# Substitutions in a nanobody designed against an ASCH domain-containing protein

The target is an ASCH domain-containing protein.

Target sequence: MADLHLALKGEYFDAIKAGTKTEEYRLCTPYWMKRLASPFGLYDRIVLTRGYPHHDDADRRLVLPWQGYTIKQITHPHFGPDPVTVYAIGVRIDDMGHR

Starting nanobody, numbered sequentially along the chain: QVQLQESGGGLVQPGSSLRLSCAASGFTLGDYMMAWVRQAPGKGPEWVSSILPRGGKTWYATSVKGRFSISRDNPSKTLYLQMNSLRPEDSAVYYCARLGSTNTYRKSPYRGQGTQVTVSS

Modelled complex:
């Protein structure tokens, strides 16, 4: 069984934990293609951390069921005026794994 | 029912070209990002290339960039991989994989049975 580990800036982690942020974006790059393009199954869980905490710091760690992703185009100031393509990874905490 | 069927593999000499095809049925191909993934004997799966649901942008593994070209023809429900300047290390079973869509979260990709490519003198 595999877990996807994501280290996040505090504001994004805090928003996910509060339930106000429901997707985490990653650019479609060869790095993420390798991690998300497996034809043999992916992940059971997603493990989010606020930075790089000690492994026993539960306040800075959030474990969610793997929820999949969609593909989106977004505009981002750091990439200029053209849209970029992202994986929009599901990070809903209120799912409770049954809806 | 969702099906992906790869074809076009074979035994070829180094430096040769092959074109793989993937016939899709049971879903709207144009809604999905698609990929080619390969697996050599005794090795784990290796991502080769991906393409957007509507085309327009493609990505390649460093090992194949400049030699392989992914394309799609959504009306005919077909995905392609053009493989040029083939090398012995390209020998593998090649899988067509359905990845994420623009509309619906997908937890797991889907793949076909694969087509064998063997590059040997």
């Amino acid at each position: 069984m595999a877990d996807l580990h994501l280290a996040l800036k505090g504001e994004y982690f805090d928003a996910i934990k509060a339930g106000t942020k429901t997707e985490e974006y990653r650019l479609c790059t060869p790095y993420w293609m390798k991690r998300l393009a497996s034809p043999f199954g992916l992940y059971d869980r997603i493990v989010l951390t606020r930075g790089y905490p000690h492994h026993d710091d539960a306040d800075r760690r959030l474990v969610l069921p793997w929820q999949g992703y969609t593909i989106k185009q977004i505009t981002h100031p750091h990439f200029g005026p053209d849209p970029v393509t992202v994986y929009a990874i599901g990070v809903r905490i209120d799912d409770m794994g049954h809806r | 029912q969702v099906q992906l069927q790869e074809s076009g593999g074979g035994l070829v000499q180094p430096g040769s070209s092959l074109r793989l095809s993937c016939a899709a049925s049971g879903f709207t191909l144009g809604d999905y990002m698609m990929a080619w993934v390969r697996q050599a004997p005794g090795k784990g799966p290796e991502w080769v290339s991906s393409i957007l649901p509507r085309g327009g942008k493609t990505w390649y593994a460093t090992s194949v960039k400049g030699r392989f070209s992914i394309s799609r023809d959504n009306p005919s429900k077909t995905l392609y991989l053009q493989m040029n300047s083939l090398r012995p290390e390209d020998s593998a079973v090649y899988y067509c994989a359905r990845l994420g869509s623009t509309n619906t979260y997908r937890k797991s990709p889907y793949r076909g049975q694969g087509t064998q490519v063997t590059v040997s003198s």

All structures and effects on binding described here are inferred by computation, and none is measured.

Step 1. W59->L replaces a CDR2 tryptophan that lies against target C28, T29, P30 and M33 and hydrogen-bonds to the C28 backbone. The variant is predicted to bind worse, so the starting design remains the baseline. Leucine only grazes target C28 and M33, probably because it lacks both the broad face of the indole ring and its NH donor.

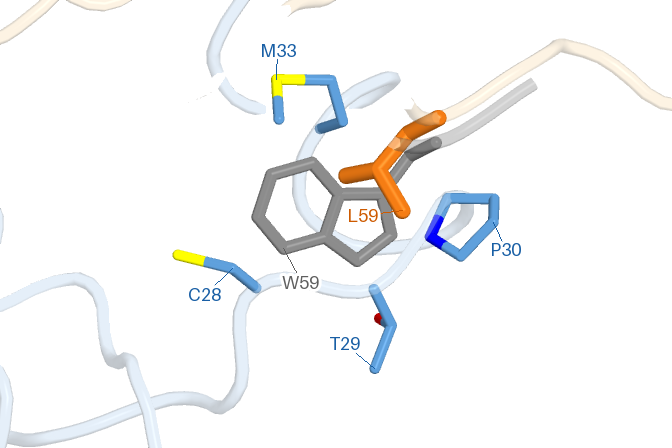
W59->L beside target C28, T29, P30 and M33, with the old side chain gray, the new one orange and target residues blue. These views use one predicted model apiece and draw its polar contacts as dashes; the text follows the consensus of the predictions, so the two can differ.

Step 2. L52->T + W59->V changes the same tryptophan along with a CDR2 leucine that rests on target T85. The pair is expected to reduce affinity greatly and is not kept. No reliable bound arrangement emerges. Loss of the indole plausibly contributes, as in step 1, but the share of each substitution is unknown.

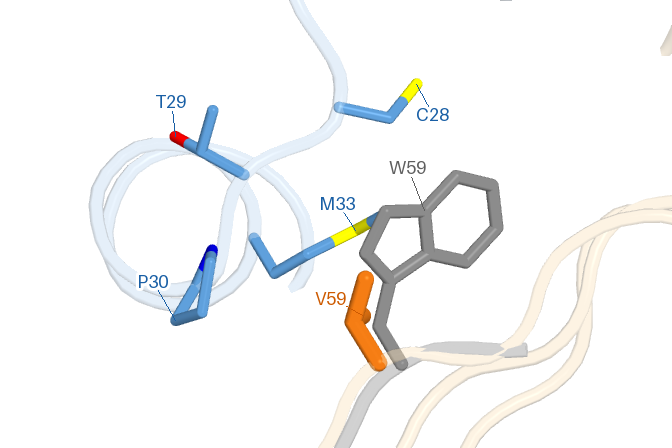
W59->V with target C28, T29, P30 and M33.

Step 3. T102->L + T104->S alters two CDR3 threonines, the first lightly touching target I71 and the second target Y69 and T70. Predicted affinity is about the same, and the baseline stands. Binder L102 packs against target I71 and makes a backbone hydrogen bond to T70, while binder S104 stays peripheral. Binder Y105 loses its packing with target T70, so gains and losses may cancel.

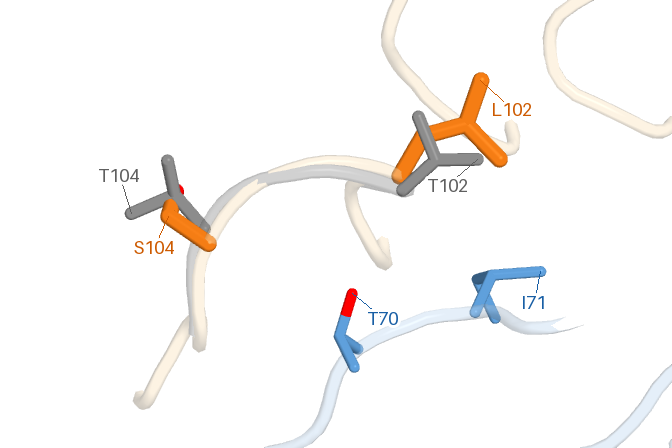
T102->L + T104->S next to target T70 and I71.

Step 4. T104->I + K107->D changes the peripheral threonine and a CDR3 lysine that contacts target Q67 and bonds through its backbone to target W66. Little change in affinity is expected, and neither substitution is retained. Binder I104 remains at the margin, D107 finds no stable partner, and L52 loses its packing with target T85. The lysine's contacts appear dispensable.

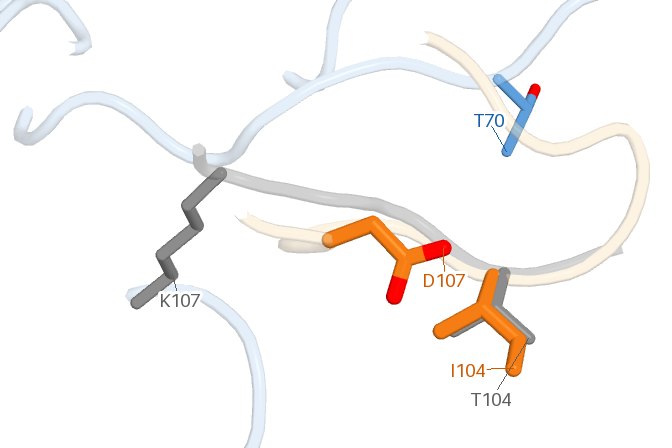
T104->I + K107->D near target T70, with the old binder superimposed on the new pose.

Step 5. Y105->N replaces a CDR3 tyrosine that hydrogen-bonds to target E23 and covers E23, G68, Y69, T70 and G90. The variant is predicted to bind about as well as the baseline, which stays in place. Asparagine only brushes target Y69, and binder M33 loses its packing with target Y87. The contacts do not explain why these losses cost so little.

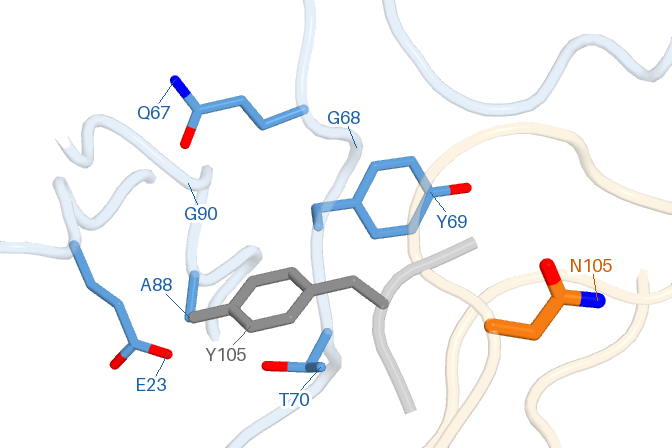
Y105->N among target residues including E23, G68, Y69, T70 and G90.

Step 6. Y105->N + K107->P combines that substitution with a proline in place of the lysine beside target W66 and Q67. Predicted binding is again essentially unchanged, and the pair is set aside. Binder N105 skims target T70, P107 settles on target Y69, and framework V37 gains contact with target F40. This supports the inference that neither original side chain is essential.

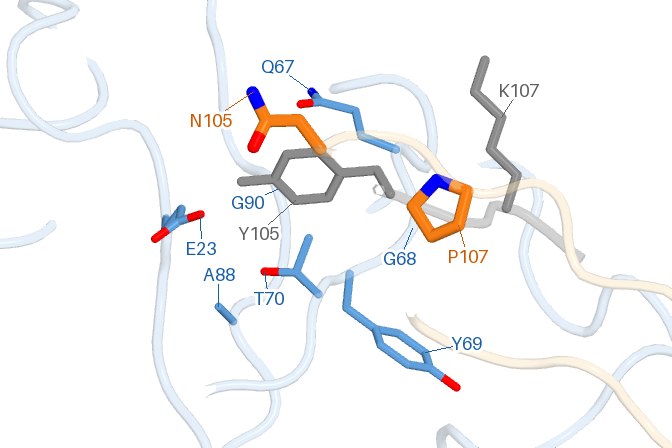
Y105->N + K107->P with target residues including E23, Q67, Y69 and T70.

Step 7. T104->Y puts an aromatic ring where threonine makes only glancing contact with target Y69 and T70. Affinity is expected to stay level, and the baseline is unchanged. Tyrosine touches the same residues just as lightly. Together with the serine and isoleucine variants, this suggests that the side chain lies mostly outside the interface.

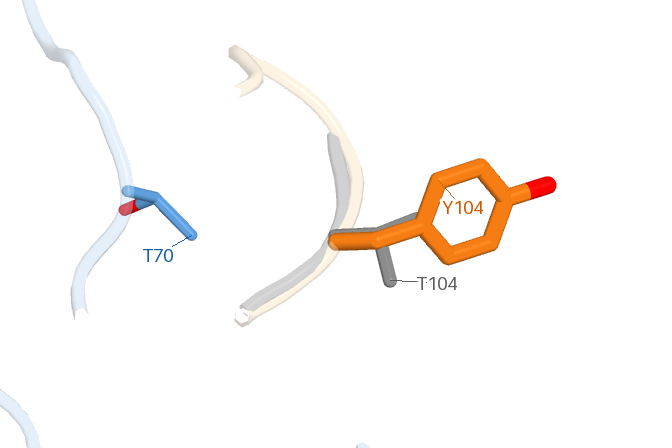
T104->Y beside target T70.

Step 8. L52->H exchanges the CDR2 leucine on target T85 for a polar ring. The prediction shows no appreciable change in binding, so leucine stays. Histidine makes only faint contact with target Q73 and T85, but binder W59 now reaches T85, which may compensate.

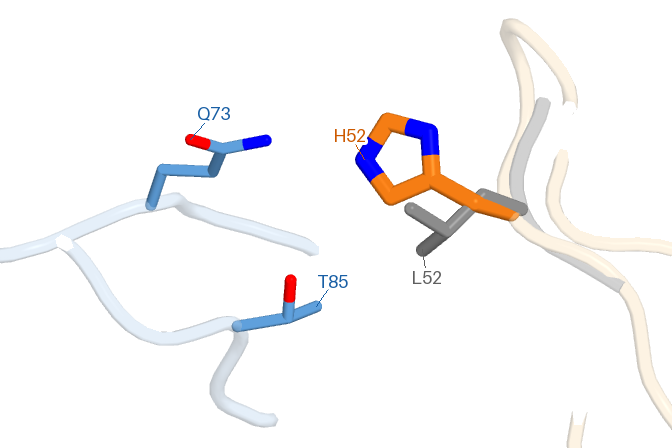
L52->H with target Q73 and T85.

Step 9. S101->E replaces a CDR3 serine whose backbone hydrogen-bonds to the backbone of target I71. The substitution is expected to enhance affinity and becomes part of the baseline. In this model glutamate only grazes target T70 and I71, and the backbone bond is absent. Packing is also lost between binder M33 and target Y87, and between binder K107 and target Q67. The contacts therefore do not account for the gain, although a longer-range effect of the added charge is possible.

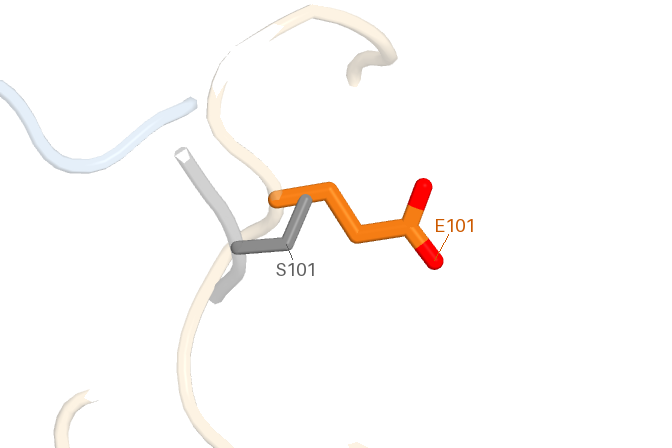
S101->E, with no target residue near enough to be drawn.

Step 10. Y105->P, made on the baseline carrying E101, removes the tyrosine that bonds to target E23 and lies over Y69, T70 and G90. The variant is predicted to bind worse and is dropped. Proline packs only against target T70. Since asparagine gives up the ring contacts without a clear penalty, the likelier cause is that proline constrains the CDR3 backbone.

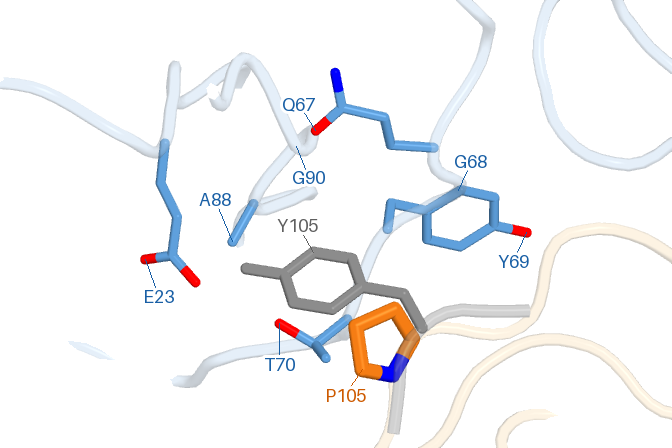
Y105->P among target residues including E23, Y69, T70 and G90.

Step 11. M33->F + T102->N changes the binder's CDR1 methionine, which sits against target M33 and I71, and a threonine at the edge of target T70 and I71. Together they are expected to reduce affinity, and the baseline holds. Binder F33 keeps target I71 and gains T85 but loses target M33, while binder N102 meets target K72. A rigid ring may fit this hydrophobic patch less well than flexible methionine, though neither substitution is tested alone.

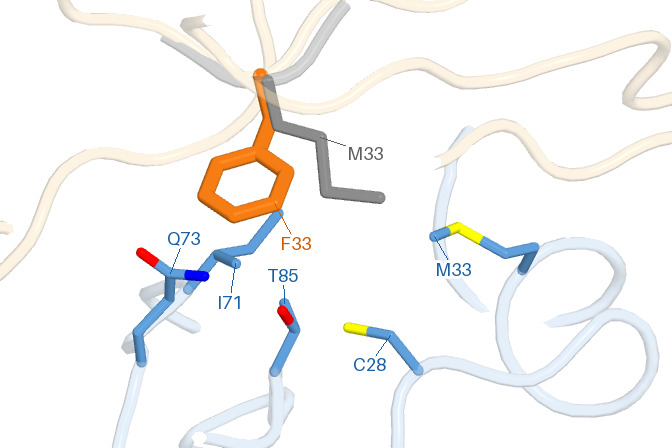
Binder M33->F with target C28, M33, I71, Q73 and T85.

Step 12. L52->F enlarges the CDR2 residue resting on target T85. Predicted binding is worse, and leucine is retained. Phenylalanine still contacts target T85 and gains no other partner, so the contacts offer no clear cause. Because the smaller histidine ring is tolerated, space at this position may be limited.

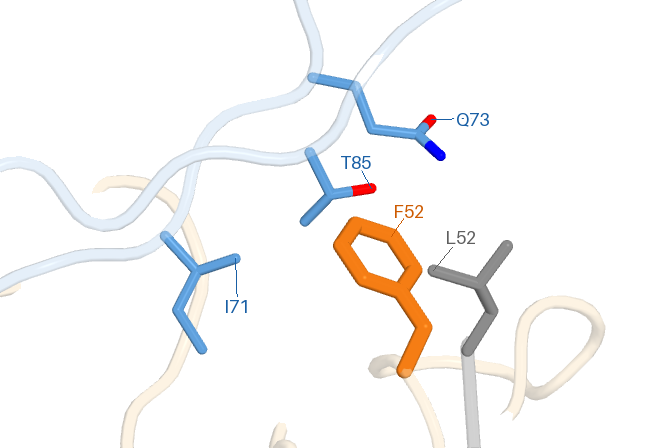
L52->F near target I71, Q73 and T85.

Step 13. Y105->R places a long, positively charged side chain where tyrosine engages target E23, Y69, T70 and G90. The variant is predicted to bind much like the baseline and is not adopted. Arginine forms no salt bridge with target E23 and instead lightly touches W66 and H98, while binder S108 gains contact with target P39. The position appears to accept quite different side chains, with proline the exception among those tried.

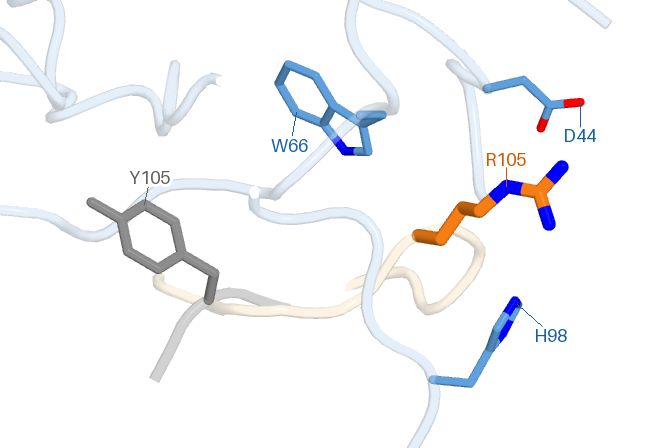
Y105->R with target D44, W66 and H98, the old binder overlaid on the new pose.

Step 14. G100->L + T104->D changes two CDR3 residues in loose contact with the target, the glycine near target Y69 and I71 and the threonine near Y69 and T70. A reduction in affinity is expected, so both are discarded. Binder L100 packs against target Y69, and binder D104 has no lasting contact. The loop may need the small size or flexibility of glycine, but an unfavorable effect of aspartate cannot be excluded.

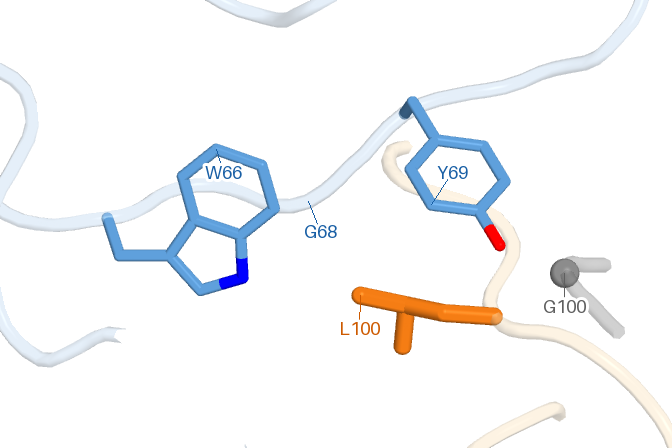
G100->L beside target W66, G68 and Y69, the old binder overlaid on the new pose.

Step 15. P109->I replaces the CDR3 proline that lies on target S38 and P39. Expected affinity is about the same, leaving the baseline as it is. Isoleucine contacts target A37 and L42 instead. Binder Q39 and K107 pick up target F40 and Q67, respectively, while binder A97 loses target P39. One set of contacts seems to be traded for another of similar value.

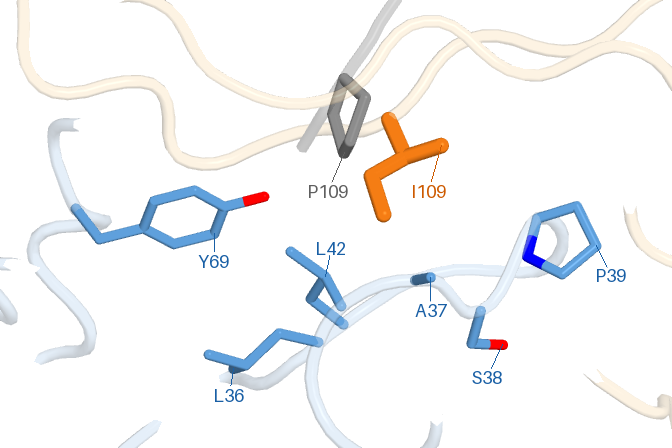
P109->I with target residues including A37, S38, P39 and L42.

Step 16. R106->V + P109->G changes the same proline and a CDR3 arginine that, in the current baseline, only brushes target G68 and Y69. This variant is predicted to bind better and becomes the baseline. Binder V106 pairs backbone to backbone with target Y69, a bond that arginine makes in the starting design, and binder G109 does likewise with target S38. Binder S108 also bonds to the target G41 backbone, and binder K107 regains target Q67. The loop plausibly brings its main chain closer to the target, but neither substitution can be credited alone.

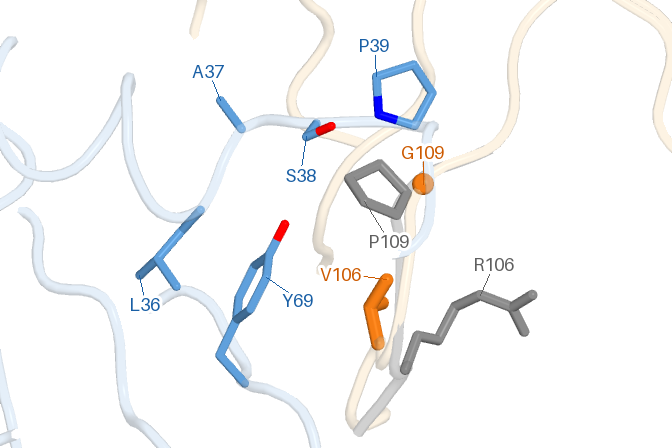
R106->V + P109->G with target L36, A37, S38, P39 and Y69.

Step 17. L99->V shortens a CDR3 side chain that contacts target A37. The substitution is expected to enhance affinity and is carried forward. Valine keeps that contact and adds a hydrogen bond from its backbone to target Y69. In the binder framework, V37 gains target F40 while W47 loses target A37. The shorter, beta-branched residue may favor an extended backbone that seats more closely.

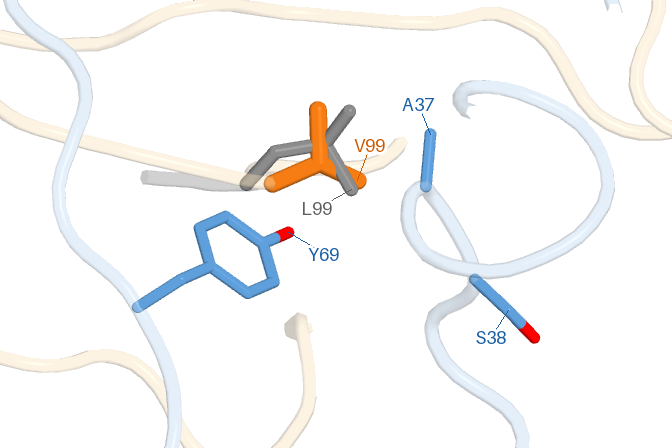
L99->V next to target A37, S38 and Y69.

Step 18. T102->P introduces proline where threonine skirts target T70 and I71. No real change in binding is predicted, and threonine stays. Proline makes the same light contacts, and binder V99 gains target S38. Unlike position 105, this part of the loop apparently accommodates a constrained backbone.

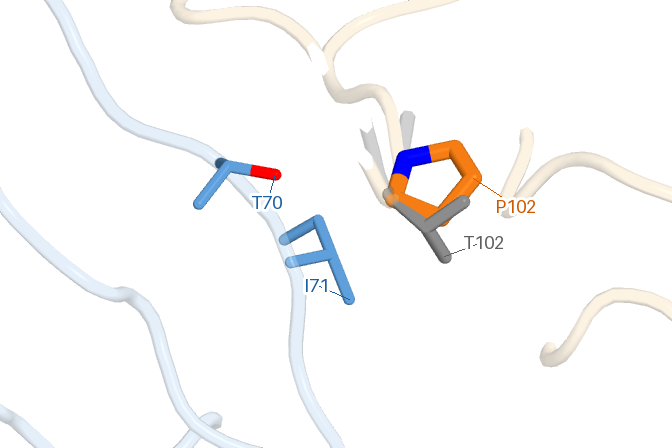
T102->P beside target T70 and I71.

Step 19. M33->E puts a carboxylate in place of the binder methionine that packs against target M33 and I71. The variant is predicted to bind far worse and is rejected. It yields no dependable model of the complex, so new contacts cannot be assigned. A likely reason is the cost of burying a charge against two hydrophobic side chains.

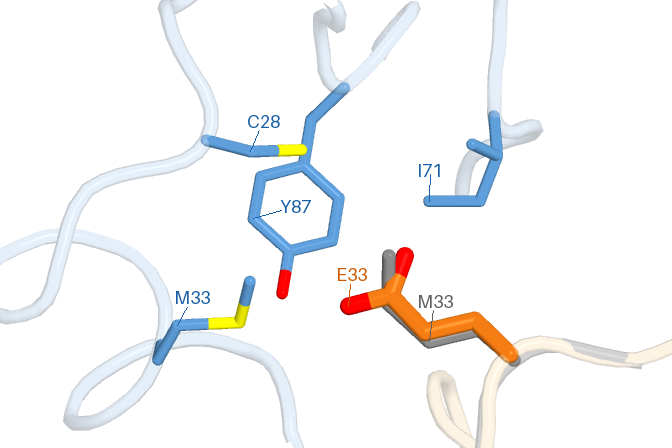
Binder M33->E with target C28, M33, I71 and Y87, the variant superimposed on the earlier design's pose.

The best design overall is the baseline from step 17, which carries L99->V + S101->E + R106->V + P109->G. It is predicted to bind far better than the starting design, and its interface is modelled with confidence.

Final sequence: QVQLQESGGGLVQPGSSLRLSCAASGFTLGDYMMAWVRQAPGKGPEWVSSILPRGGKTWYATSVKGRFSISRDNPSKTLYLQMNSLRPEDSAVYYCARVGETNTYVKSGYRGQGTQVTVSS

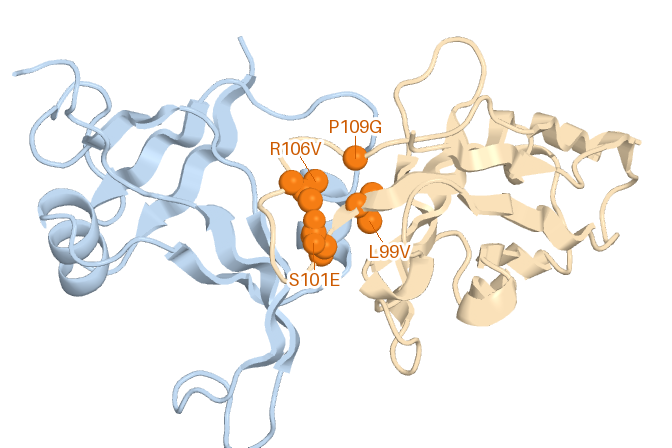
The whole final complex, with the target pale blue, the binder pale orange and side chains that differ from the start as orange spheres.

Against this target, the predictions favor hydrophobic side chains over two patches. At the first, binder W59 supplies a broad ring and a hydrogen bond to the target C28 backbone, binder W47 covers target P30, M33 and K34, and a flexible, uncharged methionine at binder position 33 spans target M33 and I71. At the second, binder V37, P45, Y95, A97 and R111 surround target P39 and F40. This second group and W47 are never varied, so their role rests on modelled contacts alone.

In CDR3, the predictions favor a main chain that can hydrogen-bond to target S38, Y69 and I71. The preferred residues are valine at binder position 99, glutamate at 101, whose backbone bond to target I71 is present in the final model, and valine at 106 together with glycine at 109. Binder positions 102, 104, 105 and 107 accept several kinds of side chain, even though Y105 makes extensive contacts.

The predictions disfavor a smaller aliphatic residue at binder position 59, a negative charge at 33, phenylalanine at 52 and proline at 105. Phenylalanine at 33 and leucine at 100 also look unfavorable, although each is seen only alongside a second substitution.